Interviewer: The binder covers a mostly helical face, with a little neighboring strand, of a bacterial nucleotidyltransferase domain-containing protein.

The target is: MGRAKKRETAKRDEIVTLSARRERYVAALARDLDDVVQQLSRMPDVQKVILFGSYAAGRRDLLTDLDTLVVMDSPLDFVARNVELARRLRAGVALDLLAYTPSEMERMRNRPFLRHALKTGKVLYERKSSS

The starting nanobody is: QVQLVESGGGLVQPGGSLRLSCAASGFTFSGYAMNWYRQVPGQGLEWVTSIGRFGIIAYADSVKGRFTVSRDNPKSTVSLQMNSLKPEDTGVYYCMAEITSDPSYRHWGQGTQVTVSS

Co-folded model of the target and the binder:
Amino acid sequence: MGRAKKRETAKRDEIVTLSARRERYVAALARDLDDVVQQLSRMPDVQKVILFGSYAAGRRDLLTDLDTLVVMDSPLDFVARNVELARRLRAGVALDLLAYTPSEMERMRNRPFLRHALKTGKVLYERKSSS
Amino acid sequence: QVQLVESGGGLVQPGGSLRLSCAASGFTFSGYAMNWYRQVPGQGLEWVTSIGRFGIIAYADSVKGRFTVSRDNPKSTVSLQMNSLKPEDTGVYYCMAEITSDPSYRHWGQGTQVTVSS
């Protein structure tokens, strides 16, 4: 087998390997997101979970990240709340969480970031009012 | 007793359609992620699609755009609509239920045969 044919075969094998890695990554993103939403739904202080960003827009490649908004009750400020929430979660892939209180969400919902995220996002979980 | 029972398999011509169903009992269905796998002749077990507890869906590249997964929590069923079937889709299709945080709680069905042939 000549050198040119060996290189073509090796390149084809590399392409197949990258496709398999992308497929496994996409499957892992879906499983990890489901697991994180389950963990959040079990926290009594969490009221709503919203998926936004590239995954919500349908991107499914090796550069796709999971971006989530969490609406939760908390006495902590924004930075401390997000650090504490991250400590309580187990996530298998890159996951960006932004946790807002209901009052913060109401004050900031019309600002460009939150307005866009809320308009284009997908609600994955919402706690029913207590009864 | 945990049970998953697949149905809807059969013989179909290339380009045809089938709808598989998986009926679950013996566990709280809404608490599990549901998956479809297939055993293709001459190949190992192949993941086909997943649908999570919160409606998050993923497909294998080989079926994307042709297959549609759905779940019905009140009826404890997961379904797989298979369109534009090809001979390479031939295999035994299994549903699998799992809690993603603990793979030791996986439950498998018995499988249903799908044959795509002219």
């Amino acid at each position: 087998m000549g050198r040119a044919k060996k290189r073509e075969t090796a390149k084809r094998d590399e392409i197949v390997t990258l496709s398999a890695r992308r497929e496994r990554y996409v499957a892992a993103l879906a499983r990890d997101l489901d697991d994180v939403v389950q963990q959040l739904s079990r926290m009594p202080d969490v009221q709503k979970v919203i998926l936004f960003g590239s995954y919500a827009a349908g991107r499914r490649d090796l550069l796709t990240d999971l971006d989530t908004l969490v609406v939760m009750d908390s006495p902590l400020d924004f930075v401390a709340r997000n650090v504490e929430l991250a400590r309580r979660l187990r996530a298998g892939v890159a996951l960006d969480l932004l946790a807002y209180t209901p009052s913060e969400m109401e004050r900031m919902r019309n600002r460009p970031f939150l307005r866009h995220a809320l308009k284009t996002g997908k609600v994955l979980y919402e706690r029913k009012s207590s009864s | 007793q945990v049970q998953l029972v697949e149905s809807g398999g059969g013989l179909v011509q290339p380009g045809g359609s089938l709808r598989l169903s998986c009926a679950a009992s013996g566990f709280t269905f809404s608490g599990y992620a549901m998956n479809w796998y297939r055993q293709v002749p001459g190949q190992g077990l192949e993941w086909v699609t997943s649908i999570g507890r919160f409606g998050i869906i993923a497909y294998a590249d080989s079926v994307k755009g042709r297959f549609t997964v759905s779940r019905d929590n009140p009826k404890s069923t997961v379904s797989l609509q298979m369109n534009s079937l090809k001979p390479e889709d031939t295999g035994v299709y299994y549903c699998m239920a799992e809690i993603t945080s603990d793979p030791s709680y996986r439950h498998w069905g018995q499988g249903t045969q799908v044959t795509v042939s002219s």

How do they meet?

Designer: The binder's CDR2 loop lies across a helix around target Asp34, CDR3 reaches target Arg31 and Asp35, and the framework meets target Arg22, Glu23 and Ala27. Numbering runs sequentially along each chain, not by an antibody scheme. The structures are modeled, so every binding effect is a prediction rather than a measurement.

Interviewer: In CDR2, Phe54 rests against target Val37, Gln38 and Tyr125, with a backbone hydrogen bond to Asp34. Is binding lost with F54K?

Designer: Yes, predicted binding declines sharply, and no reliable pose emerges. Lysine probably fits poorly because it replaces a broad ring with a flexible, charged chain on a partly nonpolar patch.

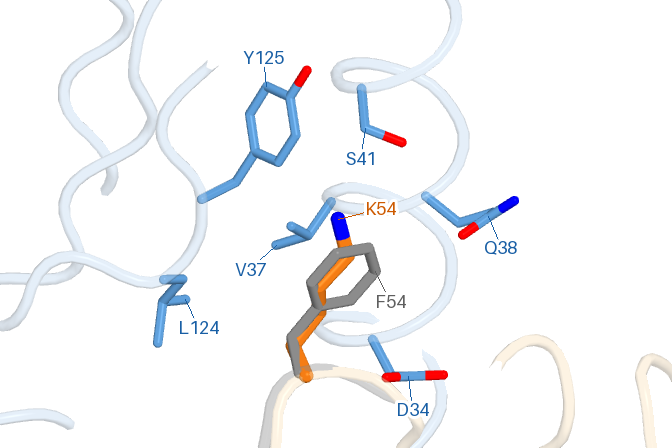
F54K overlaid on the earlier pose near target Val37, Gln38 and Tyr125, with the old side chain gray, the new one orange and target residues blue. Dashes in these pictures mark polar contacts in a single prediction; the text follows the consensus of the predictions, so the two can differ.

Interviewer: Glu98 in CDR3 forms a salt bridge with target Arg31. Should E98R be considered a downgrade?

Designer: Yes, a large predicted downgrade. The binder's placement becomes uncertain, but reversing the charge presumably turns attraction to that arginine into repulsion.

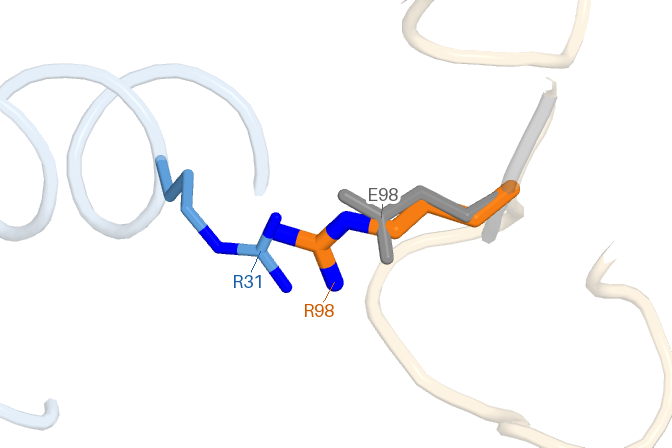
E98R overlaid on the earlier pose beside target Arg31.

Interviewer: Binder Thr100 touches target Asp35 and hydrogen-bonds to it. True or false: T100D would cost some binding.

Designer: False; predicted binding is retained. The aspartate sits near the like charge of Asp35, while binder Ser101 gains a hydrogen bond to target Arg31, which may compensate. The starting design remains the current lead.

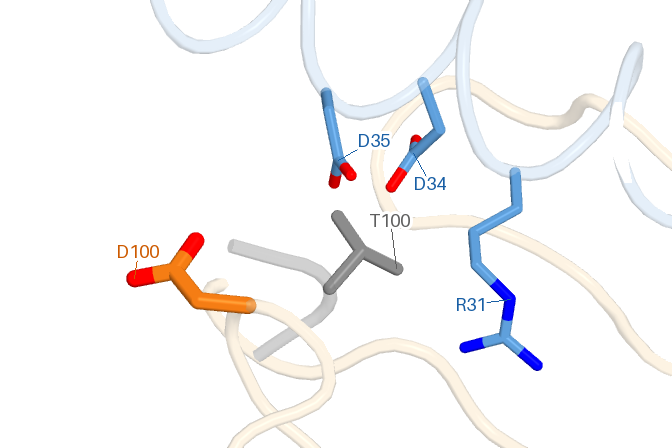
T100D with target Arg31, Asp34 and Asp35.

Interviewer: Gly52 in CDR2 only grazes target Asp34. How does G52A look for binding?

Designer: Poor; modeled binding deteriorates greatly, without a dependable pose. There may be no room for even a methyl group, or the loop may need a backbone shape that favors glycine.

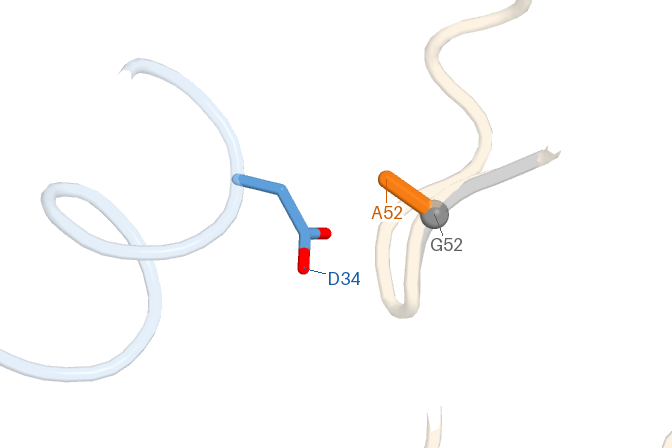
G52A overlaid on the earlier pose beside target Asp34.

Interviewer: Ser101 in CDR3 has no consistent contact with the target. Is binding lost with S101R?

Designer: Yes, it is predicted to fall steeply, and the complex is left ill-defined. Lost contacts don't explain this, though a long, positive side chain might crowd the interface or repel target Arg31.

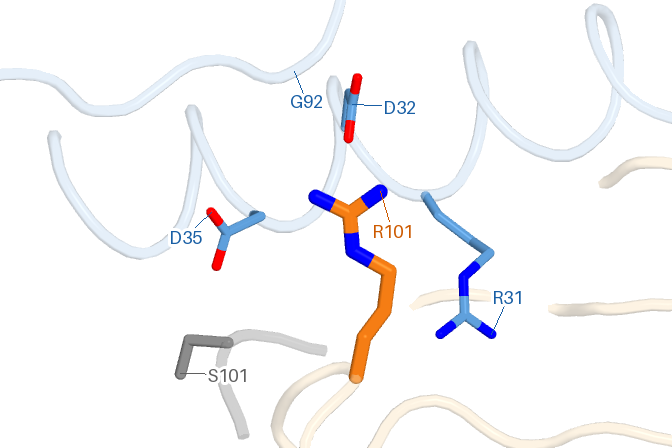
S101R overlaid on the earlier pose near target Arg31, Asp32 and Asp35.

Interviewer: The binder's Gly31, in CDR1, also lacks a regular partner on the target. Would G31S count as a downgrade?

Designer: No, a predicted upgrade, and this variant becomes the current lead. Serine makes no lasting target contact either, so the interface offers no explanation. It may restrain the loop, being less flexible than glycine.

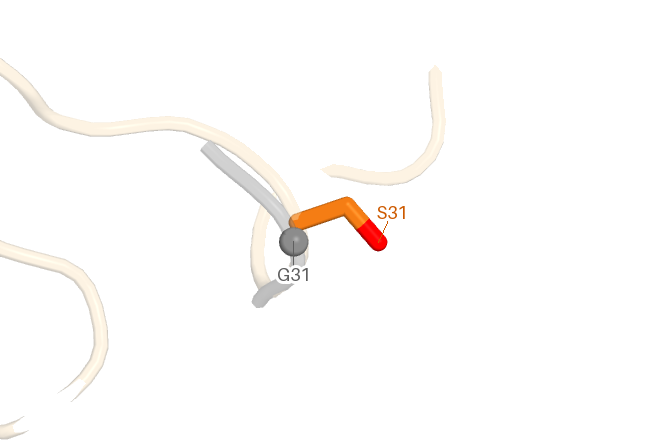
G31S, with no target residue close enough to draw.

Interviewer: Back to binder Gly52, which just brushes target Asp34. True or false: adding G52P would weaken binding.

Designer: True, the computed loss is large, with no trustworthy pose. Proline adds bulk and restricts the backbone. Together with alanine, it suggests that this position needs glycine's small size or conformational freedom.

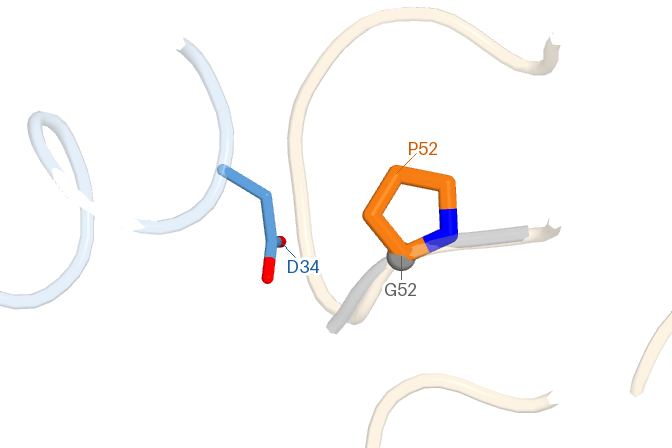
G52P overlaid on the earlier pose beside target Asp34.

Interviewer: In the current lead, Phe54 contacts target Val37 and Gln38 and keeps its backbone hydrogen bond to Asp34. How does F54E look?

Designer: Poor; predicted binding drops heavily, and the binder cannot be placed with confidence. Glutamate might repel target Asp34, but lysine suffers too, so trading the ring for either charge is the likelier problem.

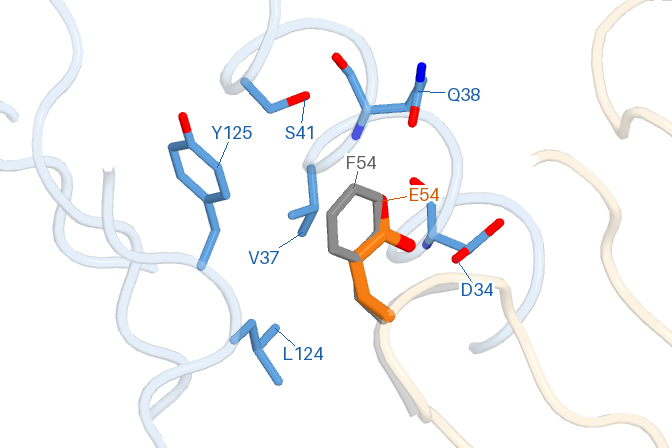
F54E overlaid on the earlier pose near target Asp34, Val37 and Gln38.

Interviewer: Ala33 in CDR1 scarcely reaches target Asp34. Is binding lost with A33Y?

Designer: No, the prediction is a gain. Tyrosine lies against target Ala30, Arg31 and Asp34 and hydrogen-bonds to the backbone of Arg31, probably filling space that alanine leaves empty. Elsewhere, binder Phe54 reaches target Ser41 and binder Gly55 gains a backbone hydrogen bond to target Lys122, while binder Thr100 loses its packing against Arg31. The current lead is now G31S/A33Y.

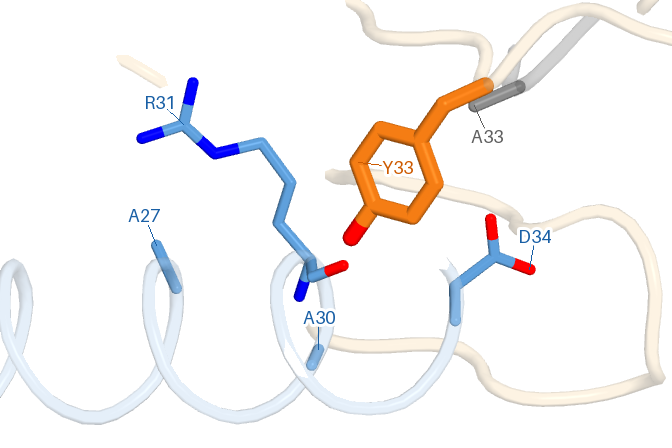
A33Y with target Ala27, Ala30, Arg31 and Asp34.

Interviewer: Ile56 in CDR2 nestles against target Ala30, Leu33 and Leu124. Should we consider I56F a downgrade from the current lead?

Designer: Yes, a major one in the predictions. The ring touches target Leu33, Asp34, Val37 and Leu124, but the newly gained contacts with Ser41 and Lys122 disappear. Both side chains are hydrophobic, so shape is the likely issue: the larger ring may push CDR2 out of position.

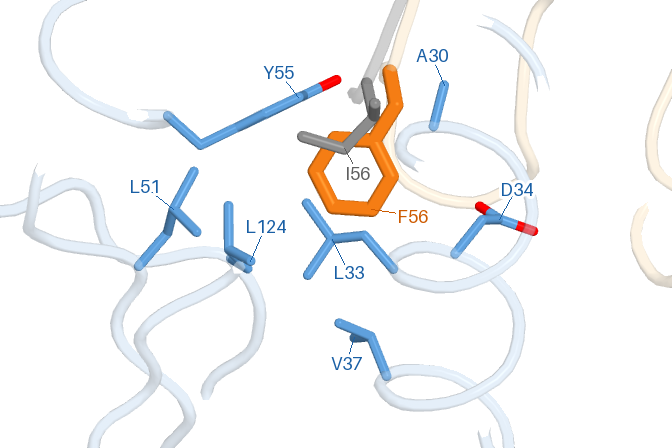
I56F with target Ala30, Leu33, Val37 and Leu124.

Interviewer: Binder Phe54 now covers target Val37, Gln38 and Ser41. True or false: F54R would cost some binding.

Designer: True, a great deal is expected to be lost, and no convincing pose appears. Arginine has a flat end group, but its charge and long linker apparently make it a poor stand-in for the ring.

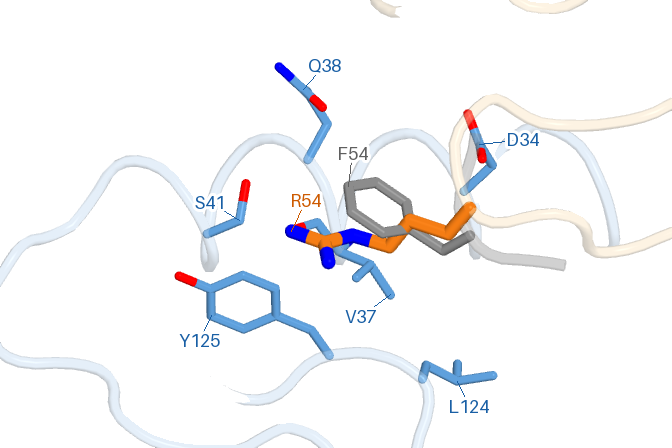
F54R overlaid on the earlier pose near target Val37, Gln38 and Ser41.

Interviewer: How does F54H look against those same three target residues?

Designer: Unremarkable, with predicted binding essentially unchanged. Histidine still contacts target Val37 and Gln38, and makes a hydrogen bond to Gln38 and a backbone one to Asp34. A flat aromatic ring seems to preserve the fit, with the polar bonds perhaps offsetting the missing Ser41 contact. The current lead keeps phenylalanine.

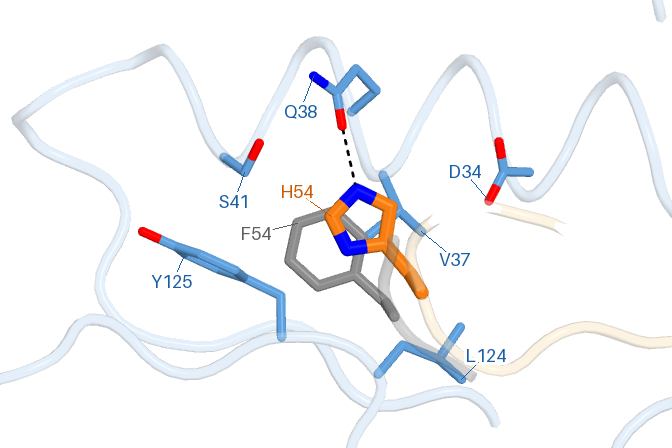
F54H with target Asp34, Val37 and Gln38.

Interviewer: Is binding lost with F54I, which puts a branched side chain on that patch?

Designer: Yes, computed binding declines sharply. Isoleucine touches target Asp34 and Val37, with a backbone hydrogen bond to Asp34, but misses Gln38 and Ser41. Binder Arg53 gains a hydrogen bond to Gln38, while Gly55 loses its bond to target Lys122. Hydrophobicity alone seems insufficient without a ring's reach and flat face.

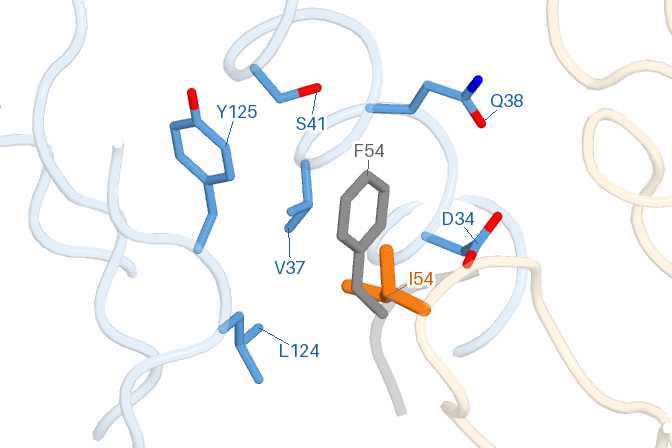
F54I with target Asp34, Val37, Gln38 and Ser41.

Interviewer: Arg53 in CDR2 leans on target Asp34 and Gln38, making a salt bridge and a backbone hydrogen bond with Asp34. Is the R53Q substitution a downgrade?

Designer: No, essentially a lateral move in predicted binding. Glutamine keeps the backbone bond and the Gln38 contact, and replaces the salt bridge with a hydrogen bond. Binder Glu98 and Thr100 gain packing against target Arg31, and Thr100 adds a backbone hydrogen bond to it. These may make up for the lost charge. Arginine stays in the current lead.

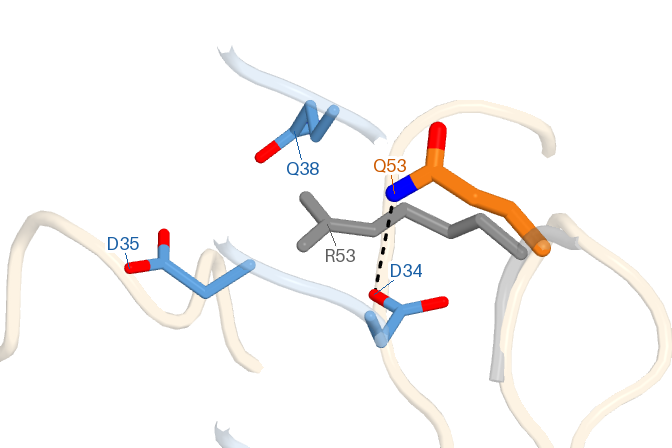
R53Q with target Asp34, Asp35 and Gln38.

Interviewer: True or false: F54M, replacing the binder's ring over target Val37, Gln38 and Ser41, would cost some binding.

Designer: True, predicted binding falls, though less than with isoleucine. Methionine contacts target Asp34, Val37 and Gln38, and binder residues 54 to 56 each gain a backbone hydrogen bond to Asp34. However, binder Arg53 loses its salt bridge and packing there, and the bond to target Lys122 goes. The flexible chain probably replaces the ring only partly, letting the loop shift.

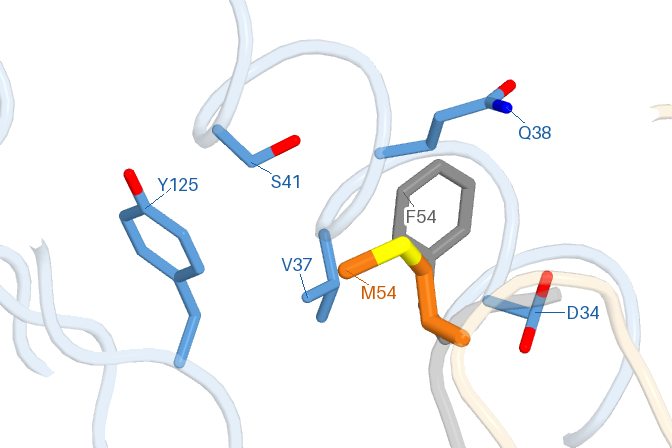
F54M near target Asp34, Val37 and Gln38, with the earlier binder overlaid on the new pose.

Interviewer: Which design comes out best overall?

Designer: G31S/A33Y, which is predicted to bind far better than the start, with moderate confidence in its modeled interface.

Its sequence is: QVQLVESGGGLVQPGGSLRLSCAASGFTFSSYYMNWYRQVPGQGLEWVTSIGRFGIIAYADSVKGRFTVSRDNPKSTVSLQMNSLKPEDTGVYYCMAEITSDPSYRHWGQGTQVTVSS

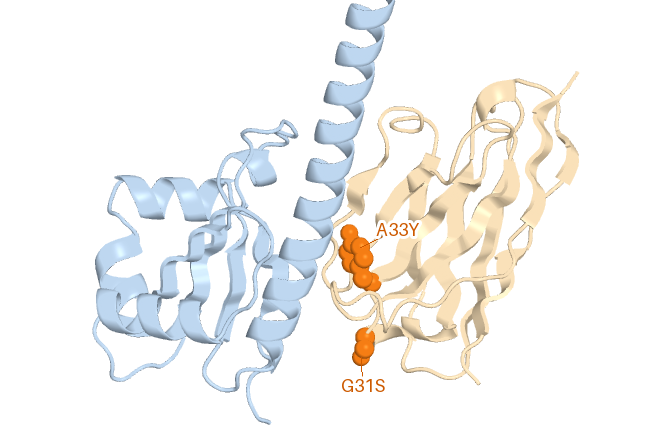
The final complex, with the target pale blue, the binder pale orange and the G31S/A33Y side chains as orange spheres.

Interviewer: What does this target want from a binder?

Designer: The predictions favor close packing along the target helix from Ala30 to Ser41. On the binder, that means tyrosine at 33, a flat ring such as phenylalanine or histidine at 54, and isoleucine at 56 against the target's leucines. Position 53 can be arginine or glutamine, both able to bond with target Asp34. Binder Glu98 supplies a negative partner for target Arg31, and serine is preferred to glycine at binder position 31, perhaps for loop shape. Framework Trp47 packs against target Glu23 and Ala27, and framework Asp61 pairs with target Arg22, though no variant tests either.

On the binder, the predictions argue against replacing Gly52, putting charged or nonaromatic side chains at 54, enlarging 56 to a ring, or placing arginine at 98 or 101.